# Side-chain replacements in a minibinder against a Hoeflea LprI-like protein

The surface covered by the binder was mostly helical, with a loop along one edge, and it mixed nonpolar side chains with acidic and basic ones. It belonged to a lysozyme inhibitor LprI-like N-terminal domain-containing protein from Hoeflea, possibly as one domain of a longer chain.

Target sequence: MFRTYFLSLSIAGLLWGSPALADELPDCIDPQFQVEMTYCAGVDYEKADNELNALWPEVAAAAKERDEYVAEQAKSMGVPTTYEALLTAQRAWLKFRDAECEYQSYSFFGGTGQSMAGSLCLAQITRERIYQLRQAIDER

Starting binder: MTEEQKKAYLFAKKEIPKMPFEEQMRSLFKYHYELVEAEDRGEDPEFVRMMFQLLYPLFQKAMKEYQKSLQ

Structure prediction before any mutation:
């Protein structure tokens, strides 16, 4: 059995300007309820994690640039290159971040604040890592 | 720091912890997301970092006090 629906074409959209600003995304600058605060802590972590991911290509490039001077000798000595050491550090840091914030969330175990505590911890640790990585780039 | 920045820092540090729980959390989120906006604009990154470092333990303290009050 086939059902065909006509797509309506809206030509009159000009008259209402933009009611689609119904975007009223939760205003995380002033959440009113604990459920909104928990949501906003999660949004904050996602933002920090996205910033770290956006920064990573610059960090990797800086390590590879240093390896123009370092990599041959490091390989001959049987030790990691700059980039290999960076990648190892970042992988260990990711494991640490997730484990530490799970542990810190246990201060609120089984309560309504546990998820918020975990997200606030993740956001904070991620921002500190972004700062560390930016400092390493800037000091080249 | 500007005088305005010093006032914001001291208010968060000294006055927010004196508020009732809901007011503490609302004030902390207000400051936090103002910092997120400043971070997005690249404004005064050393001050922004210092403020995030101040606010995080204040969140923890407020949430712990609230949890204790439910017991």
């Amino acid at each position: 059995m086939f059902r065909t629906y006509f797509l309506s074409l809206s030509i009159a959209g000009l008259l209402w300007g933009s009611p689609a600003l119904a975007d009223e995304l939760p205003d995380c600058i002033d959440p009113q309820f604990q459920v909104e605060m928990t949501y906003c802590a999660g949004v904050d972590y996602e933002k920090a994690d996205n910033e770290l991911n956006a920064l990573w290509p610059e960090v990797a490039a800086a390590a590879k640039e240093r390896d123009e001077y370092v990599a041959e000798q490091a390989k001959s000595m049987g030790v990691p290159t700059t980039y290999e050491a960076l990648l190892t550090a970042q992988r260990a840091w990711l494991k640490f971040r997730d484990a530490e914030c799970e542990y810190q969330s246990y201060s609120f175990f089984g309560g309504t604040g546990q998820s918020m505590a975990g997200s606030l911890c993740l956001a904070q640790i991620t921002r500190e890592r972004i700062y560390q990585l930016r400092q390493a780039i800037d000091e080249r | 720091m500007t005088e305005e920045q010093k006032k914001a820092y001291l208010f968060a540090k000294k006055e927010i912890p004196k508020m009732p729980f809901e007011e503490q959390m609302r004030s902390l989120f207000k400051y936090h997301y103002e910092l997120v906006e400043a971070e997005d604009r690249g404004e005064d990154p050393e001050f922004v970092r210092m403020m995030f470092q101040l606010l995080y333990p204040l969140f923890q303290k407020a949430m712990k006090e609230y949890q204790k009050s439910l017991q």

The 71-residue binder met this surface with its second and third helices. Each round tested replacements on the current lead, the best design up to that point. All structures and binding changes here were computed by a model, and none was measured.

## Round 1: E34D and F52Y

The binder's Glu34, in helix 2, rested on target Ile29, and its Phe52, in helix 3, lay against target Arg127. Per the model, binding after E34D and F52Y moved neither up nor down appreciably, so the starting design remained the current lead.

The shorter Asp34 made no lasting contact. Tyr52 kept the packing on target Arg127 and added a hydrogen bond to it, suggesting that either aromatic ring could lie along that arginine.

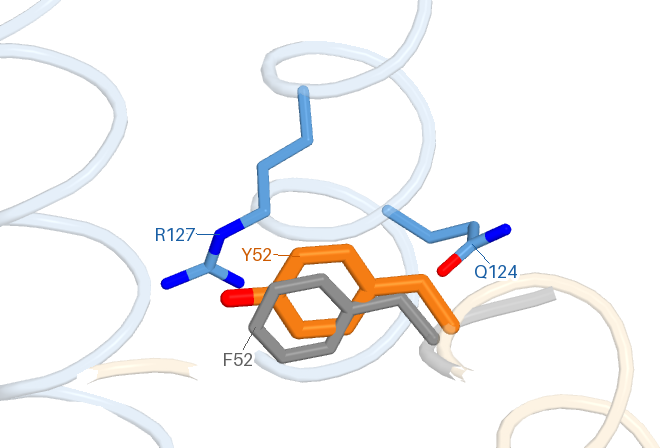
F52Y near target Gln124 and Arg127, with the old side chain in gray, the new one in orange and target residues in blue. Each close-up shows one of several predicted models, with close polar atoms joined by dashes; the text counts only contacts that most of the models share.

## Round 2: R26N and E37I

In binder helix 2, Arg26 formed a salt bridge with target Asp30, while Glu37 grazed target Ile29. Relative to the current lead, R26N with E37I was predicted to weaken the association, and the pair was dropped.

Asn26 only brushed the target, Ile37 made no stable contact, and binder Tyr33 lost its hydrogen bonds to the target backbone. A short, neutral side chain at 26 may have reached the target's loop poorly, but neither replacement was tested alone.

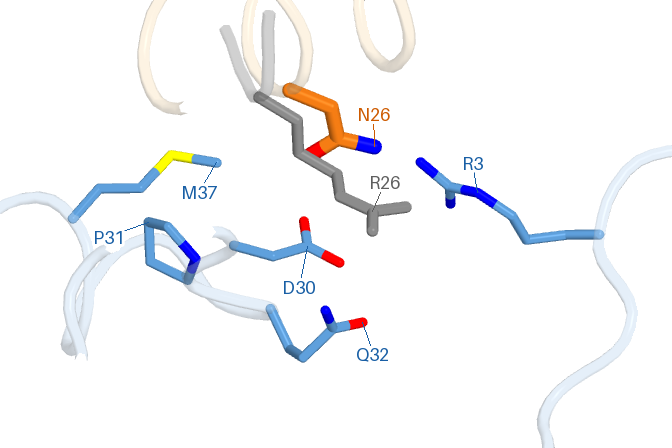
R26N with target Arg3, Asp30, Pro31, Gln32 and Met37.

## Round 3: H32R

The binder's His32, in helix 2, packed against target Asp44 and hydrogen-bonded to it. Applied to the current lead, H32R was predicted to favor binding, and it was carried forward.

Arg32 formed a salt bridge with target Asp44 and touched target Leu120. Arginine holds its positive charge more reliably than histidine, and pairing with the aspartate probably outweighed both repulsion from nearby target Arg127 and the loss of binder Tyr33's hydrogen bonds.

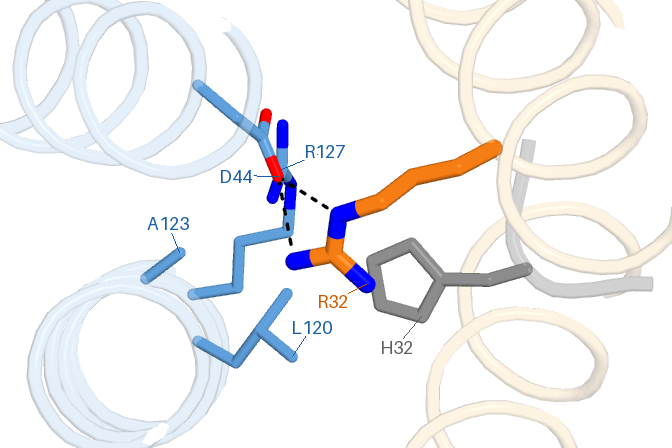
H32R among target Asp44, Leu120, Ala123 and Arg127.

## Round 4: A8L and F11W

Ala8 and Phe11, in binder helix 1, had no stable contact with the target. Per the model, binding after A8L and F11W moved downward from the current lead, and neither was kept.

The larger side chains found no lasting partners either. Elsewhere, some contacts formed and others broke, including binder Gln67's hydrogen bond to target Ser107. The added bulk may have disturbed the binder's own packing, though the contacts did not establish a cause.

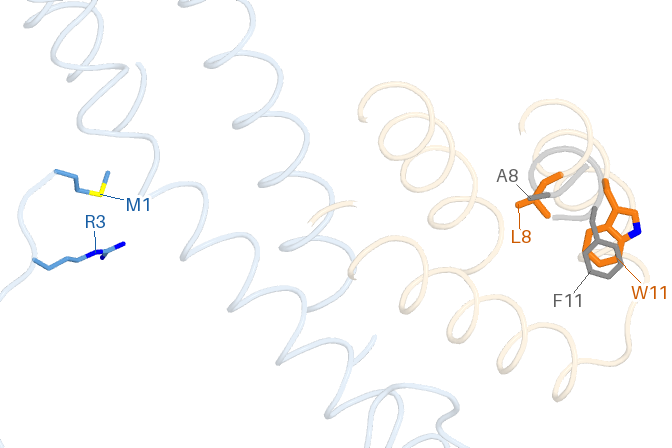
A8L and F11W with target Met1 and Arg3.

## Round 5: Q67I

Near the end of binder helix 3, Gln67 hydrogen-bonded to the backbone of target Ser107 and leaned on target Phe108. Relative to the current lead, Q67I left the predicted association about the same and was not adopted.

Ile67 touched target Phe108 and Gly113, and the binder shifted, bringing its Tyr66 against target Gln34 and Met37. The new packing may have offset the lost hydrogen bond.

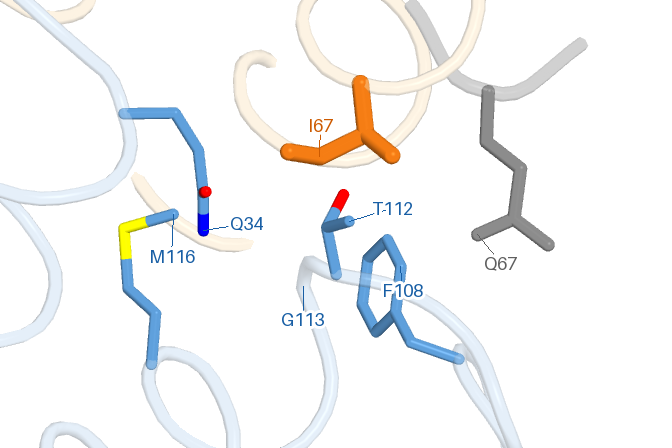
Q67I with target Gln34, Phe108, Thr112, Gly113 and Met116, the old binder superimposed on the new pose.

## Round 6: Q67F

The same binder glutamine, in contact with target Ser107 and Phe108, was next replaced by phenylalanine. Applied to the current lead, Q67F was predicted to disfavor binding strongly, so Gln67 stayed.

Phe67 touched target Gln34, Phe108, Thr112 and Gly113. Isoleucine had also given up the hydrogen bond, so that loss alone was an unlikely explanation. More plausibly, the large, rigid ring fitted poorly despite having more neighbors.

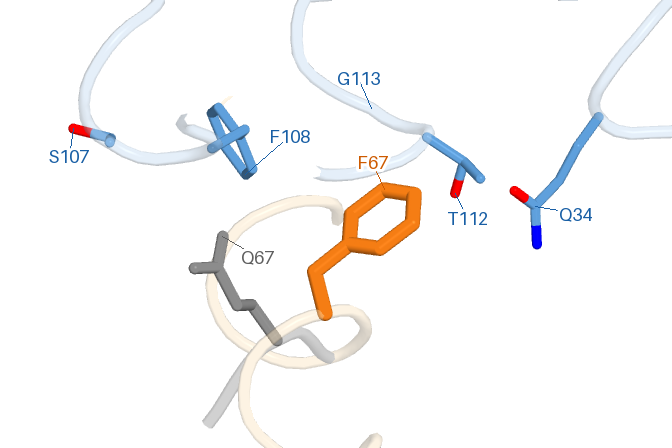
Q67F with target Gln34, Ser107, Phe108, Thr112 and Gly113.

## Round 7: E46A and Y56L

In binder helix 3, Glu46 touched target Tyr131. Binder Tyr56 covered target Leu120, Cys121 and Gln124 and hydrogen-bonded to target Gln104. Per the model, binding after E46A and Y56L stayed roughly level with the current lead, which was retained.

Ala46 lost contact, although binder Arg49 gained a hydrogen bond to target Tyr131. Leu56 preserved the tyrosine's packing without its hydrogen bond, suggesting that the hydroxyl was dispensable in this combination.

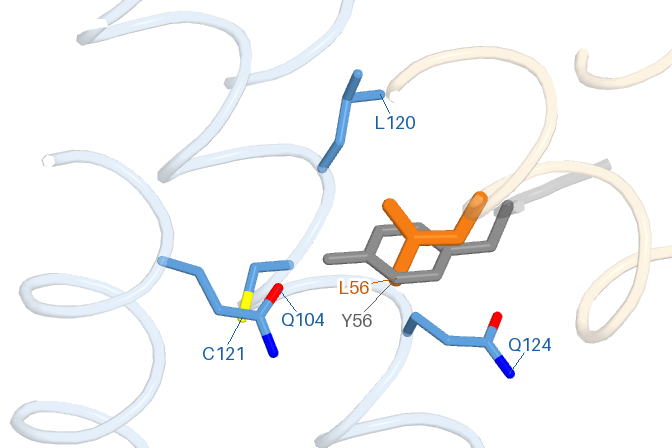
Y56L with target Gln104, Leu120, Cys121 and Gln124.

## Round 8: P57M

The binder's Pro57 sat within helix 3 and made no lasting target contact. Relative to the current lead, P57M strengthened the predicted association, and this variant took over as lead.

Met57 did not engage the target either. However, binder Met25 and Phe59 gained contact with target Met116, and binder Phe29 with target Leu120, while binder Arg26 lost its salt bridge. Proline lacks the backbone NH that a helix uses for hydrogen bonding, so its removal may have let the helix seat better.

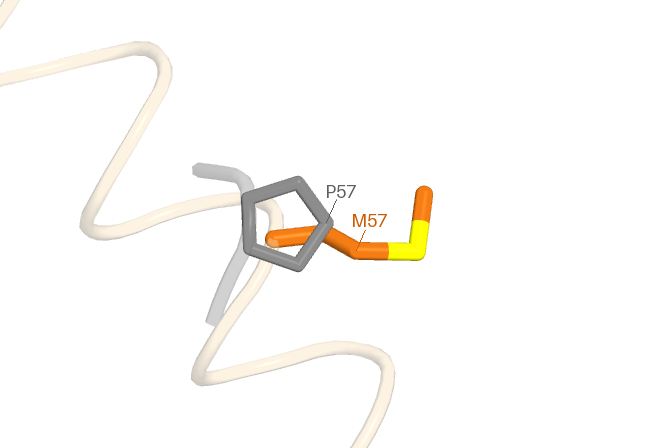
P57M, with no target residue close enough to be drawn.

## Round 9: F52K

The ring of binder Phe52 still lay against target Arg127. Applied to the current lead, F52K heavily disfavored predicted binding and was discarded.

The model could not place this binder confidently, so no new contacts could be assigned. Lysine probably both removed a flat packing surface and brought a positive charge close to the arginine. Tyrosine, in round 1, had done neither.

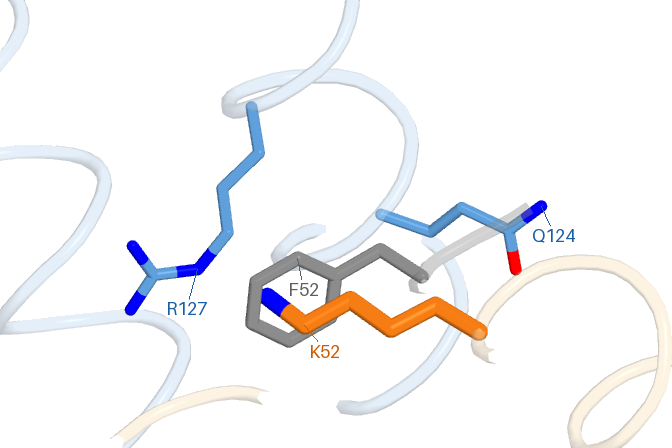
F52K with target Gln124 and Arg127.

## Round 10: E34T

By this stage, Glu34 in binder helix 2 had no persistent target partner. Per the model, binding after E34T moved neither up nor down to speak of, and the current lead stood.

Thr34 also stayed out of contact. Nearby, binder Lys30 gained a salt bridge to target Asp30, while binder Arg26 lost a hydrogen bond to target Gln32. Together with round 1, this suggested that position 34 contributed little.

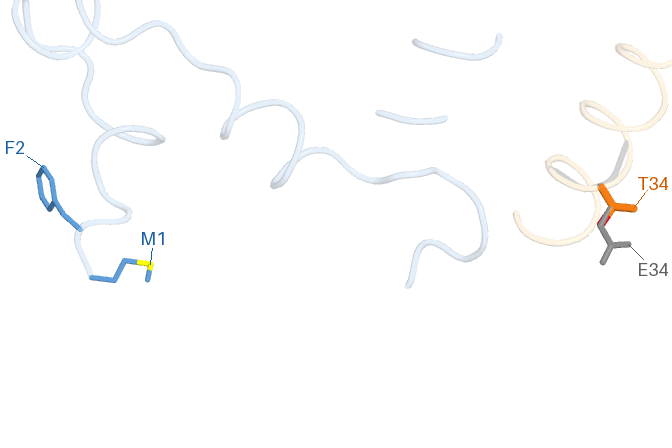
E34T with target Met1 and Phe2.

## Round 11: F29L and F52K

Phe29, in binder helix 2, nestled among target Pro31, Met37, Cys40, Ala41, Met116 and Leu120, while binder Phe52 rested on target Arg127. Relative to the current lead, F29L with F52K greatly weakened the predicted association, and both were set aside.

No reliable binding arrangement emerged. F52K had done the same by itself, so this round could not show whether leucine would serve at position 29.

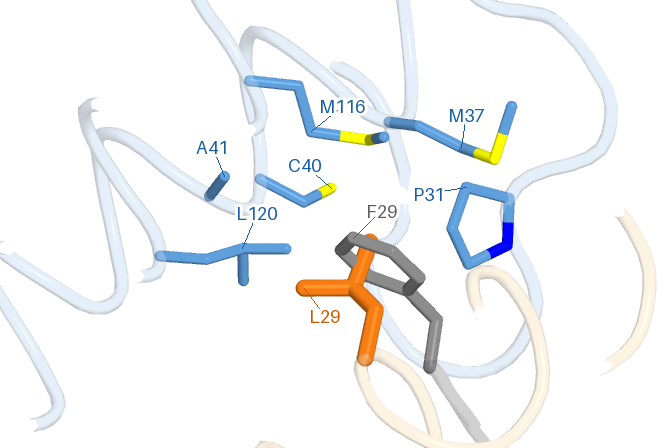
F29L with target Pro31, Met37, Cys40, Ala41, Met116 and Leu120.

## Round 12: Y31A and Y56H

Tyr31, in binder helix 2, had no stable target contact, whereas binder Tyr56 touched target Gln104, Leu120, Cys121 and Gln124. Applied to the current lead, Y31A with Y56H was about neutral for predicted binding and was not kept.

Ala31 remained uninvolved. His56 retained only target Cys121 and Gln124, and binder Met63 gained contact with target Met116. As in round 7, position 56 appeared to accept a smaller side chain that kept some packing.

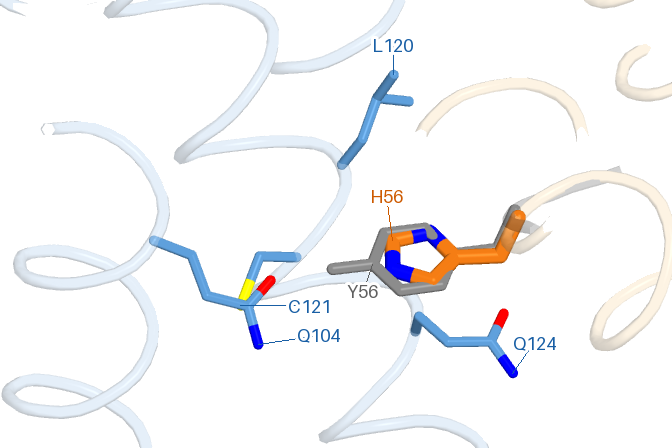
Y56H with target Gln104, Leu120, Cys121 and Gln124.

## Round 13: Y33G

Tyr33, in binder helix 2, lay on Cys28 and Ile29 of the target's loop. Per the model, binding after Y33G hardly moved, leaving the current lead in place.

Gly33 only skimmed those residues. Glycine offers no side chain and tends to destabilize helices, so the tolerance suggested that this loop contact carried little of the interface.

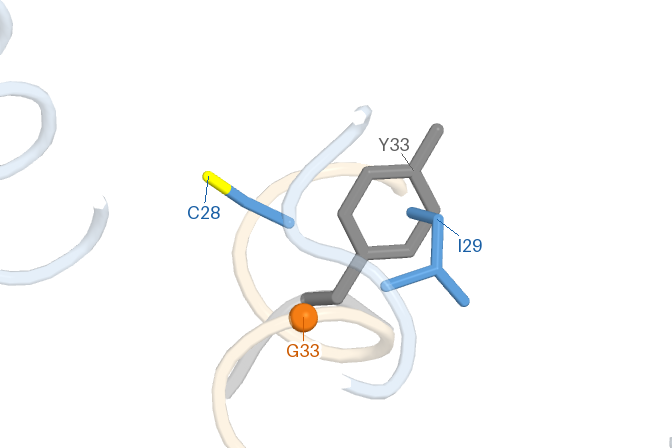
Y33G with target Cys28 and Ile29.

## Round 14: F29K

Binder Phe29 occupied the nonpolar patch that included target Pro31, Met37, Met116 and Leu120. Relative to the current lead, F29K was predicted to weaken the association severely, and phenylalanine was retained.

The model found no dependable placement for the binder. Burying a lysine there would strip water from its charge without supplying an acidic partner, a likely cost on top of losing the ring.

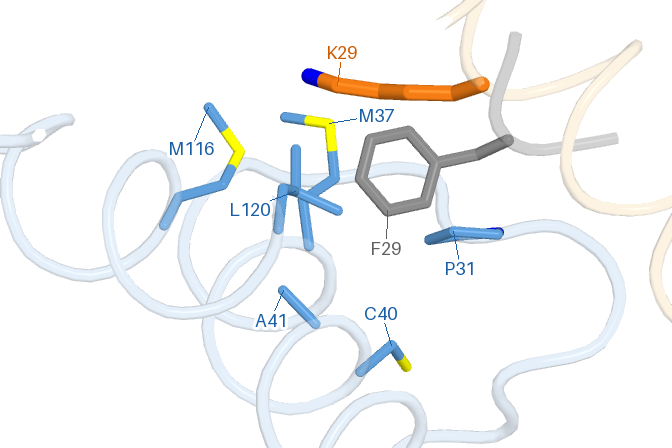
F29K with target Pro31, Met37, Cys40, Ala41, Met116 and Leu120.

## Round 15: K14E and F59L

Lys14, in binder helix 1, made no lasting target contact, and Phe59, in helix 3, touched target Met116, Ala117 and Leu120. Applied to the current lead, K14E with F59L was predicted to favor binding, and both were carried forward.

Glu14 stayed out of contact, and Leu59 touched only target Leu120. Binder Met63 gained target Gly113 and Met116, and binder Arg32 packed against target Asp44, although some other packing was lost. The smaller leucine may have let its neighbors settle, but its effect could not be separated from the charge reversal at 14.

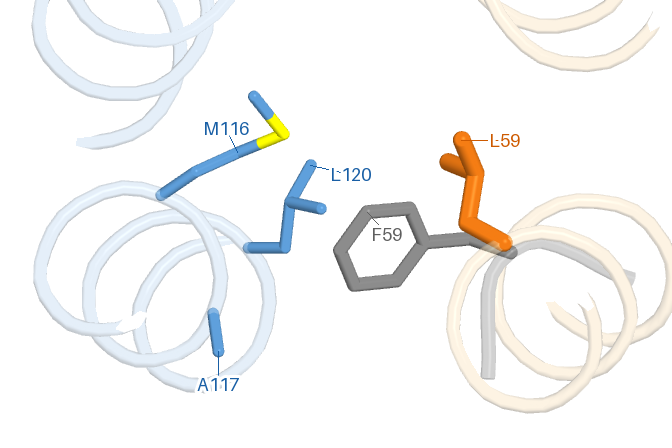
F59L with target Met116, Ala117 and Leu120.

## Round 16: Y31A

Binder Tyr31, still without a stable target partner, was now replaced alone. Per the model, binding after Y31A stayed close to that of the current lead, which was kept.

Ala31 made no lasting contact either, consistent with a position outside the working interface.

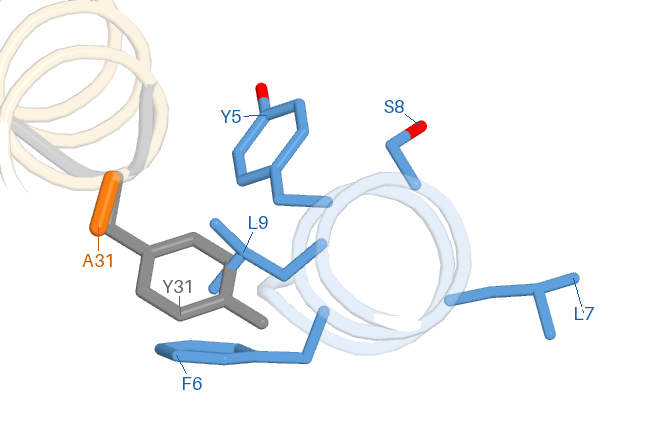
Y31A with target Tyr5, Phe6, Leu7, Ser8 and Leu9.

## The final design and the target's preferences

The best design came from round 15 and carried K14E, H32R, P57M and F59L. It was predicted to bind far better than the starting binder, with a confidently modelled interface.

Final binder: MTEEQKKAYLFAKEEIPKMPFEEQMRSLFKYRYELVEAEDRGEDPEFVRMMFQLLYMLLQKAMKEYQKSLQ

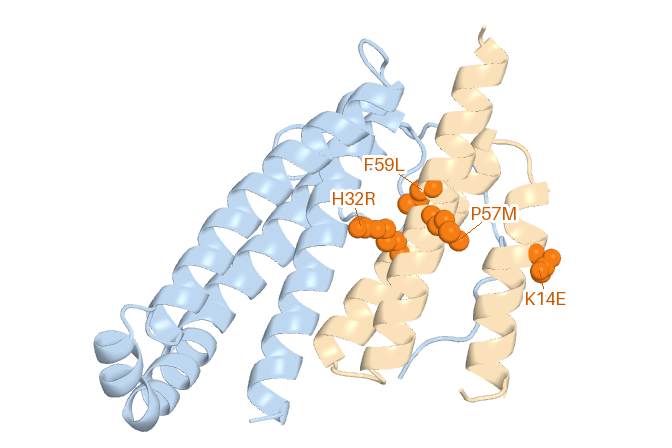
The whole final complex, with the target in pale blue, the binder in pale orange and the side chains that differ from the start as orange spheres.

The predictions favored phenylalanine at binder position 29, against target Pro31, Met37 and Met116, and an aromatic ring at 52, along target Arg127. They also favored arginine at 32, paired with target Asp44, and methionine over proline at 57. Leucine at 59 was favored in combination with glutamate at 14.

Several untested binder residues completed the modelled interface. Met25 and Met63 covered nonpolar surface around target Met116, while Glu39, Asp40 and Arg49 formed salt bridges with target Arg127, Lys47 and Glu128, respectively. Binder positions 31, 33 and 34 appeared permissive, as did 46 and 56 in paired replacements.

The predictions argued most strongly against lysine at binder position 29 or 52 and against phenylalanine at 67, where glutamine or isoleucine served. They also disfavored R26N with E37I, and the added bulk of A8L with F11W.